Biochemist: This site on the MoaD/ThiS family protein of Desulfatirhabdium butyrativorans mixes greasy side chains with lysines and carboxylates. How does a binder cover the former without stranding the latter away from water?

The target sequence is: MQITIEFLGLTSLSKALGKSILAELTDNSSVSDMIRWLVARHGKKTSDSLLDSTGQVDDTIQVIVNDEGFLRRDLWPDRLLKNGDTVKLMLLVGGG

The starting minibinder, 87 residues long, is: EEEEEKEEEEAEEEEEERKELFRKVLKLYEIFDDIMEKIDDYLYKAMESGKMSDEEIKIILKIYNMIKGYIQGYLQHLFRYIMRFQQ

Computed backbone of the complex, before any changes:
């Protein structure tokens, strides 16, 4: 299946990959699977932009599927994607 | 009963309003992101021109980054406000 991945506020990553890319994922892939796909294909630039020092997705990274709202992090492994979905990865920095 | 049906209808309307507000704030963030990219480009060109001292560059970047942080912080608060009524 094919989805669109968009980057918001992730300047280093969007300069390297473009603001919008297409991802070819296996059917029944989750949001977590998509993130793993993205990290695996684009190496250090992607891991530096998305992952913290422990190798987990940084707390400042938000996921939005089809502009419907922020997807809670504990739901990422269970949210299945469909062909034609748009997933936005947003850097949202705040004082706390 | 009629009161229960009215309450369900009001809840559905409120949820649609929240989704609409989320999309508007998301659009604002996208616009802000584009503007900041353009300002970054202008500042980069100004710094490469050699017309600014090292002190001037440091001060301008500090002020610019502080303003950018304030705006991003306000957008984050708007997102948190929207999501608070969903929990």
């Amino acid at each position: 299946m094919q989805i669109t991945i968009e980057f918001l506020g992730l300047t280093s990553l969007s300069k390297a990959l473009g603001k919008s890319i297409l991802a070819e994922l296996t059917d029944n892939s989750s949001v977590s699977d998509m993130i793993r796909w993205l990290v695996a294909r684009h190496g250090k630039k992607t891991s530096d932009s998305l992952l913290d020092s422990t190798g987990q997705v940084d707390d400042t990274i938000q996921v939005i599927v089809n502009d419907e709202g922020f997807l809670r992090r504990d739901l990422w492994p269970d949210r299945l994607l469909k062909n034609g979905d748009t997933v936005k990865l947003m850097l949202l920095v705040g004082g706390g | 009963e009629e009161e229960e049906e009215k309450e369900e209808e009001e809840a559905e309307e409120e949820e649609e309003e929240r989704k609409e507000l989320f999309r508007k704030v998301l659009k604002l963030y996208e616009i802000f992101d584009d503007i900041m990219e353009k300002i970054d480009d202008y500042l980069y060109k100004a710094m490469e021109s050699g017309k600014m001292s090292d002190e001037e560059i440091k001060i301008i970047l500090k002020i610019y980054n502080m303003i950018k942080g304030y705006i991003q912080g306000y957008l984050q608060h708007l997102f948190r406000y929207i999501m608070r009524f969903q929990q």

Structural biologist: Every structure and outcome here is a prediction, with no binding measurements behind it. The binder begins with two helices against the site, the first reaching from target Phe70 past Leu8 to Lys19, the second meeting Phe70, Met90 and Leu92.

Biochemist: What does F79L do, in the binder's second helix?

Structural biologist: Phe79 rests against target Phe70, Met90 and Leu92. The mutant is expected to be a stronger binder and becomes the current lead. Leu79 gives up Leu92, but binder Arg23, Gln72 and Gln76 gain target Asp67, Val93 and Met90, respectively. A smaller side chain may let the helices settle closer.

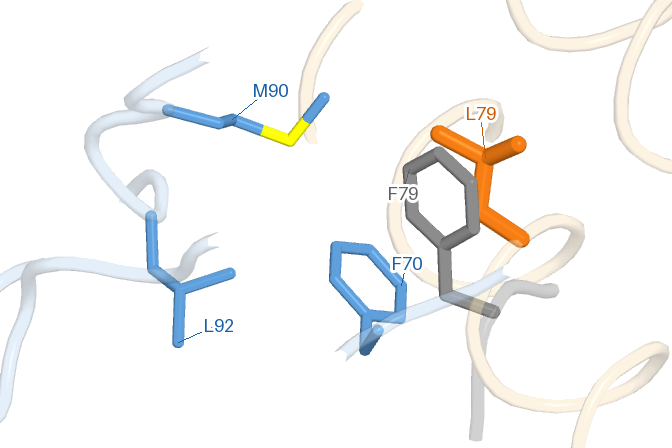
F79L near target Phe70, Met90 and Leu92, with the old side chain gray, the new one orange and target residues blue. Each close-up shows one of several predicted models, with close polar atoms joined by dashes; the discussion ignores those that don't recur across predictions.

Biochemist: And R80F, next door?

Structural biologist: Arg80 lies on target Phe70. The mutation is predicted to be harmless but no help, so it is left behind. Phe80 touches target Gln62, Phe70 and Leu92, while binder Leu79 loses Met90 and binder Met83 loses Phe70, perhaps cancelling the gain.

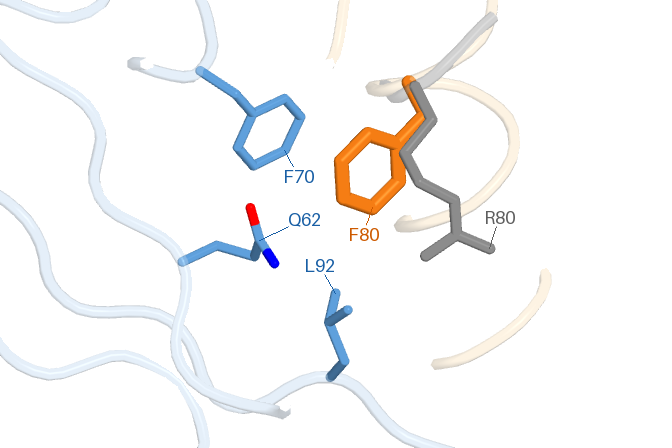
R80F beside target Gln62, Phe70 and Leu92.

Biochemist: What about F22Y+Q76L+R80I?

Structural biologist: Phe22, in the first helix, covers target Ile64 and the Asp67 to Phe70 loop. Gln76 hydrogen-bonds to the target backbone at Leu91 and Val93, and Arg80 touches Phe70. This mutant underperforms badly in silico, and no reliable bound arrangement emerges. Leucine cannot make glutamine's hydrogen bonds, though any of the mutations could be responsible.

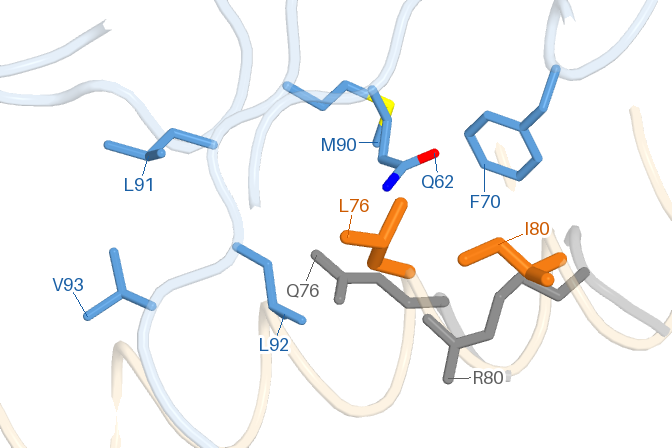
Q76L+R80I with target Phe70 and Met90 through Val93.

Biochemist: How does Q72R+R80E+M83E fare?

Structural biologist: Along the second helix, Gln72 meets target Val93, Arg80 meets Phe70, and Met83 meets Gly69 and Phe70. The modelled interaction gets much weaker. Arg72 has no stable partner, Glu80 shifts to target Leu92, and binder Asp33 loses its salt bridge to target Lys19, although Glu83 hydrogen-bonds to Phe70's backbone. Carboxylates beside this greasy patch may be costly to dehydrate.

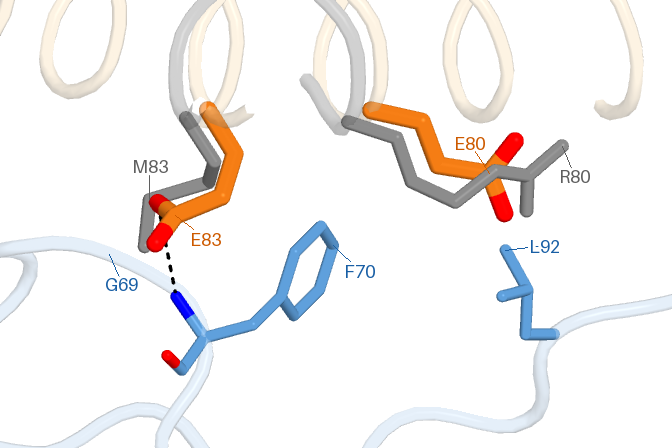
R80E+M83E near target Gly69, Phe70 and Leu92.

Biochemist: What happens with F22W alone?

Structural biologist: Phe22 spans target Ile64 and Asp67 through Phe70. The mutant is expected to be a weaker binder. Trp22 loses target Glu68, and although binder Arg23 gains a hydrogen bond to Asp67's backbone, the second helix gives up contacts with target Val93, Met90 and Phe70. The bigger ring may nudge the binder aside.

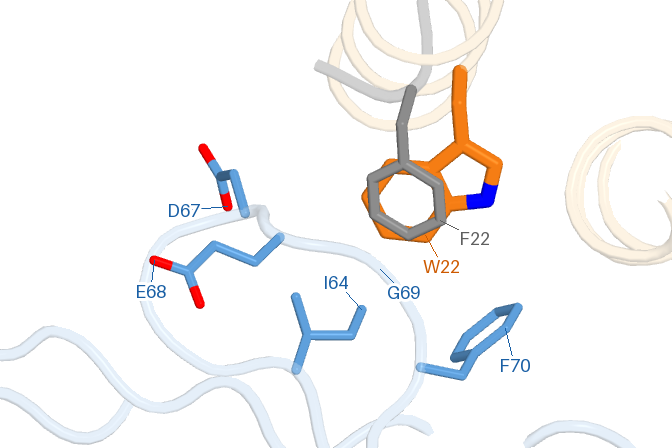
F22W against target Ile64 and Asp67 through Phe70.

Biochemist: And F22Y+L26I+R80Q?

Structural biologist: Phe22 occupies that same loop, Leu26 touches target Ile64 and Asp67, and Arg80 touches Phe70. The combination is predicted to be very harmful, leaving no trustworthy placement. Both mutants carrying Tyr22 behave this way, so its hydroxyl may fit poorly, but it never appears alone.

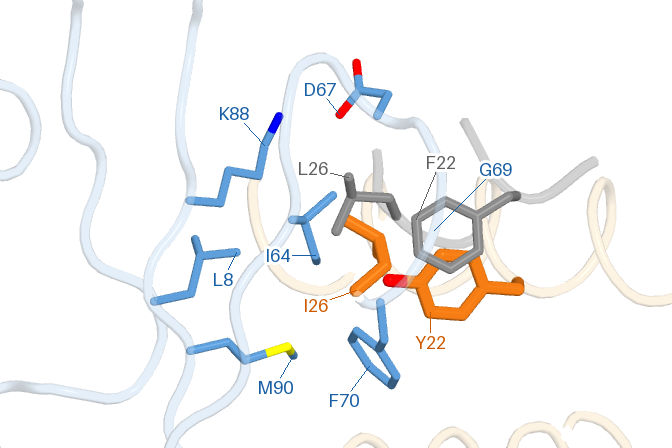
F22Y+L26I near target Ile64, Asp67, Phe70 and Lys88.

Biochemist: What of F22W+E30T+M83Q?

Structural biologist: Phe22 and Met83 flank the target's Phe70 loop. Glu30 touches target Leu8 and pairs with Lys88, but sits near the acidic Glu6 and Asp67. This mutant outperforms in silico and becomes the current lead. Thr30 keeps Leu8, Trp22 covers the loop, and Gln83 hydrogen-bonds to Phe70's backbone. Since F22W alone is unfavorable, relief of charge repulsion or the new hydrogen bond probably contributes.

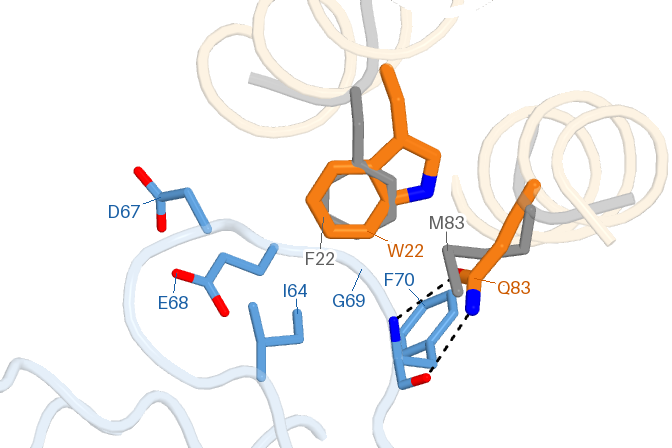
F22W+M83Q around target Ile64 and Asp67 through Phe70.

Biochemist: From there, T30I+D41S+L79A?

Structural biologist: Thr30 touches target Leu8, Asp41 pairs with Lys15, and Leu79 leans on Phe70. The modelled interaction gets weaker. Ile30 and Ala79 retain their partners, but Ser41 loses the salt bridge, and binder Asp33 releases target Leu8 and Gly9. Those losses, or alanine's smaller surface, could explain it.

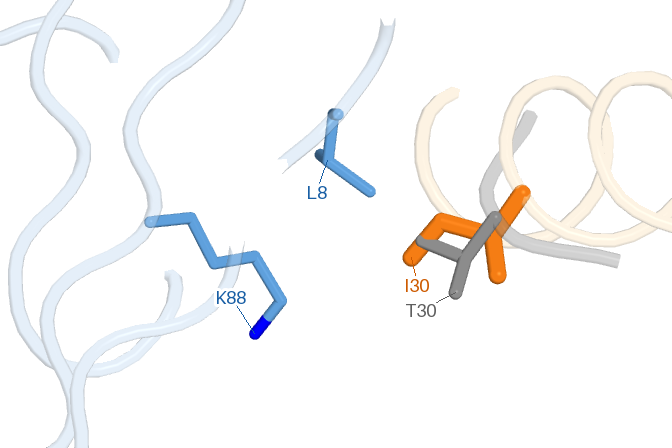
T30I beside target Leu8 and Lys88.

Biochemist: What does G69N+R80F give?

Structural biologist: The binder's Gly69 only grazes target Val93, and Arg80 lies on Phe70. The pair is predicted to be helpful and joins the current lead. Asn69 sits against Val93, while Phe80 reaches target Gln62, Phe70 and Leu92, now without displacing other contacts. R80F was neutral earlier, so the gain may reflect Asn69, the changed surroundings, or both.

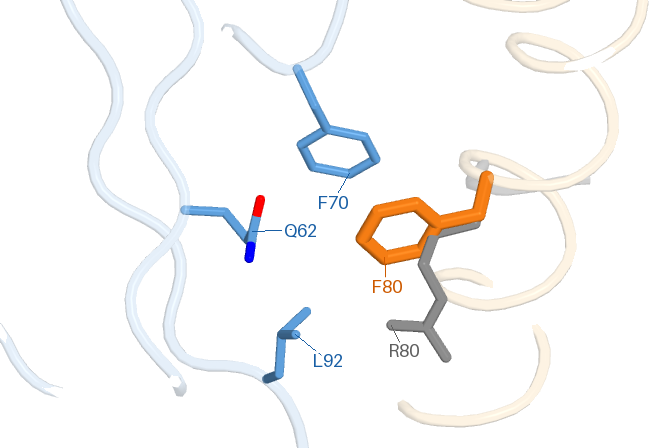
R80F among target Gln62, Phe70 and Leu92.

Biochemist: And K19M+Y29F+E37L, in the first helix?

Structural biologist: Binder Lys19 has no regular partner, Tyr29 touches target Leu8 and Met90, and Glu37 pairs with the target's Lys19. The modelled interaction gets stronger, making this the current lead. Met19 skims the target's Asp67 loop, Phe29 keeps both partners, and Leu37 nestles among target Thr11, Ser14, Lys15 and Lys19. Binder Asp40 also pairs with Lys15. Lysine's hydrocarbon stem plausibly suits leucine, though the credit cannot be divided.

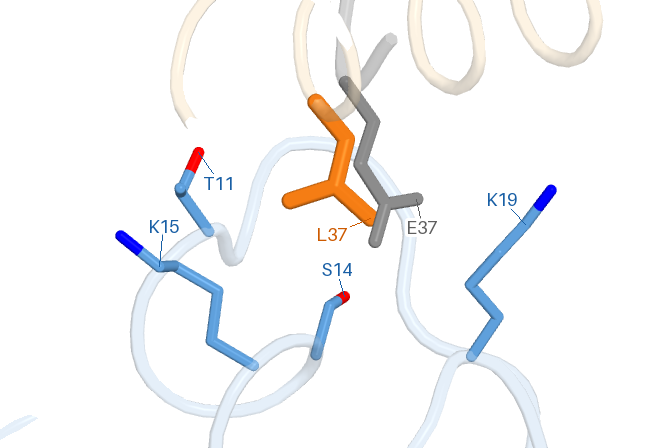
E37L with target Thr11, Ser14, Lys15 and Lys19.

Biochemist: What about Y44D?

Structural biologist: Tyr44, further along that helix, makes no lasting target contact. The modelled interaction is essentially unchanged, and the current lead stays. Asp44 forms a salt bridge with target Lys15, but an exposed ion pair may barely repay the water it displaces.

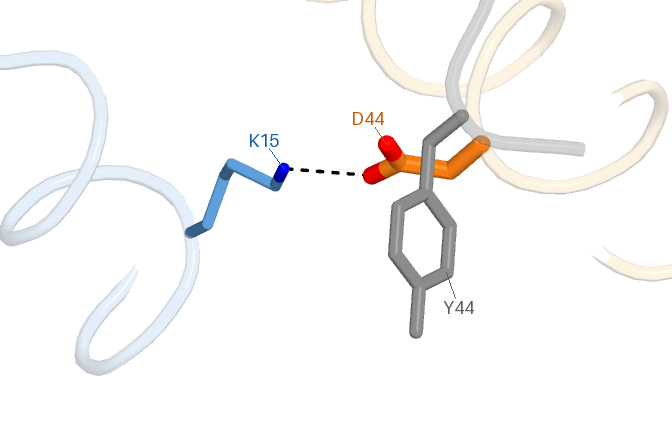
Y44D near target Lys15.

Biochemist: And K62N+Q72L+G73R?

Structural biologist: In the second helix, Lys62 has no fixed partner, Gln72 brushes target Gly9 and Val93, and Gly73 brushes Val93. These mutations are predicted to be harmless, without benefit, and are not kept. Leu72 and Arg73 both meet Val93, while binder Leu37 loses target Thr11. The added contacts seem to offer no net advantage.

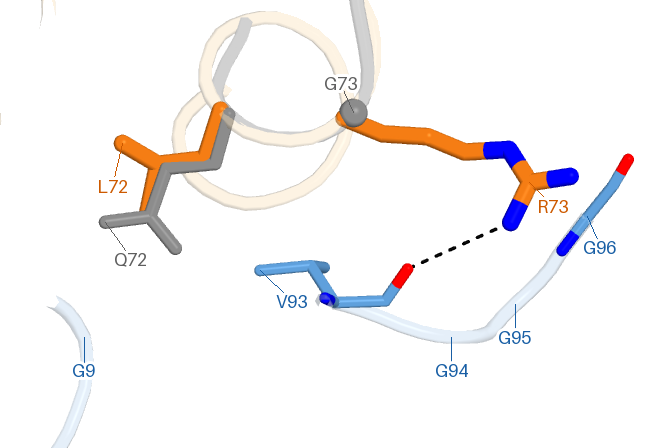
Q72L+G73R near target Gly9 and Val93 through Gly96.

Biochemist: How about K6D+M47A+Y74S?

Structural biologist: None of those binder residues consistently touches the target. The mutant performs about equally in silico, so the current lead stands. The replacements make no steady contact either, which probably explains the indifference.

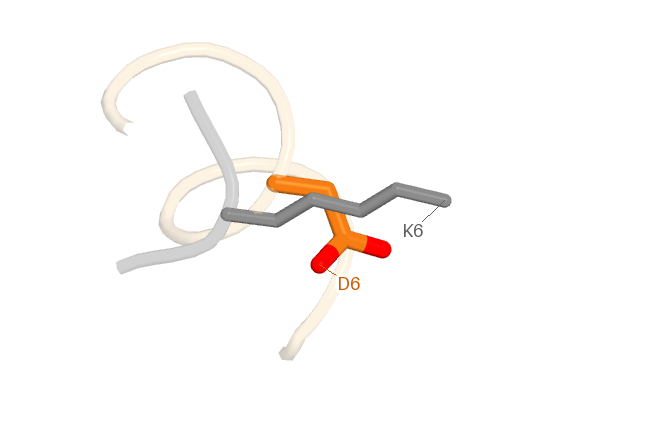
K6D, with no target residue close enough to draw.

Biochemist: What follows from M19L+L37Q?

Structural biologist: Met19 skims target Asp67 through Gly69, and Leu37 contacts Thr11, Ser14, Lys15 and Lys19. A weaker binder is expected. Leu19 meets target Glu68, but Gln37 retains only Lys19, and binder Asp40 loses its salt bridge. That suggests position 37 prefers a nonpolar side chain, although Leu19 may contribute.

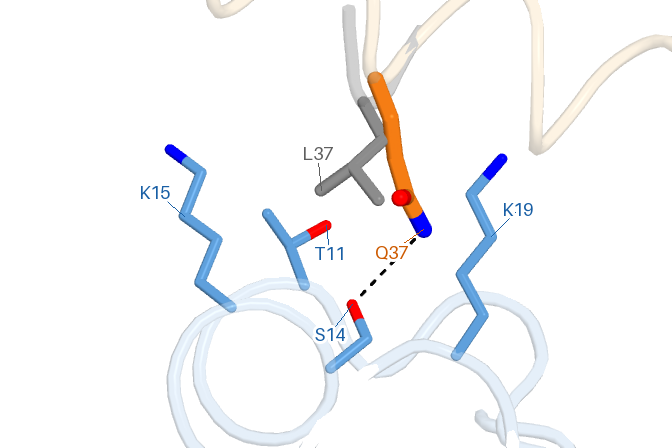
L37Q beside target Thr11, Ser14, Lys15 and Lys19.

Biochemist: And D41M+N65L?

Structural biologist: In the current lead, neither Asp41 in the first helix nor Asn65 in the second holds a steady target contact. The mutant underperforms severely in silico, with no dependable binding geometry. The contacts do not explain why.

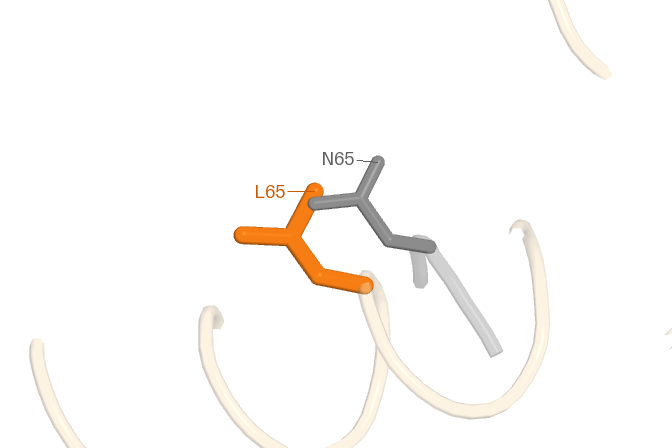
N65L overlaid on the current lead's pose, with no target residue close enough to draw.

Biochemist: What does F29I+D33L+Q76Y do?

Structural biologist: Phe29 covers target Leu8 and Met90. Asp33 hydrogen-bonds to the target backbone at Gly9, and Gln76 does so at Leu91 and Val93. This is expected to be a far weaker binder, and its position on the target is uncertain. Removing polar groups matched to the backbone is a plausible cause, as is losing the ring at 29.

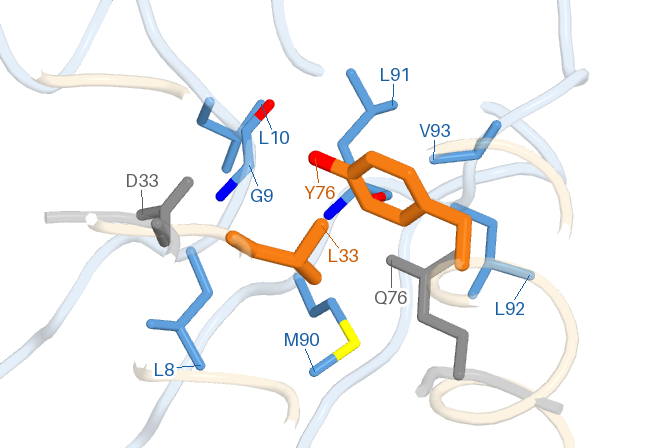
D33L+Q76Y overlaid on the current lead's pose, near target Leu8, Gly9, Leu91 and Val93.

Biochemist: And L26V+N69S+L79F?

Structural biologist: Leu26 touches target Asp67 and Lys88, Asn69 touches Val93, and Leu79 touches Phe70. The set is predicted to be very harmful. Val26 keeps only Lys88, and Ser69 loses Val93. Phe79 regains target Met90 and Leu92, but binder Gln76 and Phe80 lose Met90 and Gln62, respectively. The smaller residues may fall short while phenylalanine crowds its neighbors.

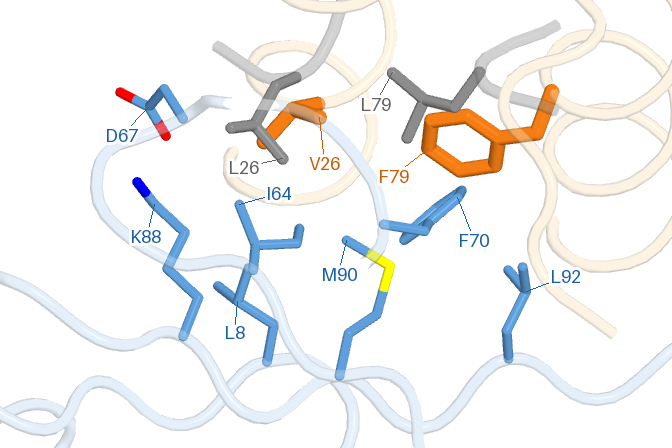
L26V+L79F near target Asp67, Phe70, Lys88, Met90 and Leu92.

Biochemist: Which design comes out best overall?

Structural biologist: The one carrying K19M+F22W+Y29F+E30T+E37L+G69N+L79's parent change F79L, together with R80F+M83Q. It is expected to be a far stronger binder than the start, and its interface is confidently modelled.

Its sequence is: EEEEEKEEEEAEEEEEERMELWRKVLKLFTIFDDIMLKIDDYLYKAMESGKMSDEEIKIILKIYNMIKNYIQGYLQHLLFYIQRFQQ

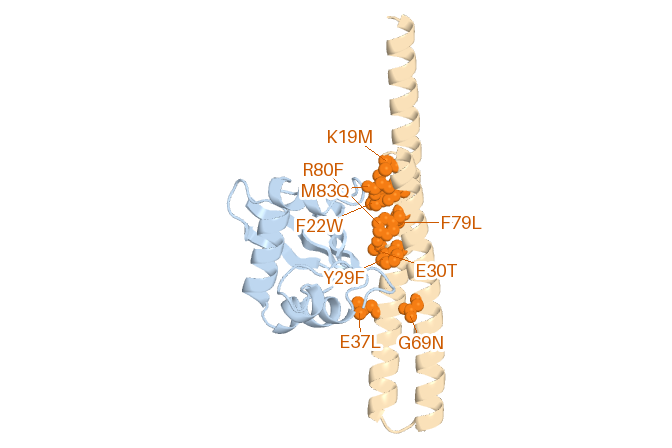
The final complex, with the target pale blue, the binder pale orange and side chains differing from the start as orange spheres.

Biochemist: So what does this target want from a binder?

Structural biologist: The predictions favor nonpolar cover: binder Trp22, Leu79 and Phe80 around target Phe70, Leu26 against Asp67 and Lys88, Phe29 over Leu8 and Met90, and Leu37 beside Lys15 and Lys19. Trp22 and Phe80, however, appear in improved designs only alongside other mutations. Polar side chains are favored where they meet target backbone, as binder Arg23, Asp33, Gln76 and Gln83 do. Neutral Thr30 and Asn69 touch target Leu8 and Val93, while binder Asp34 and Asp40 pair with target Lys19 and Lys15.

The predictions argue against phenylalanine at binder position 79. More tentatively, since these mutations come in groups, they disfavor tyrosine at 22, carboxylates at 30, 80 and 83, a polar residue at 37, and sacrificing the backbone hydrogen bonds made by 33 and 76.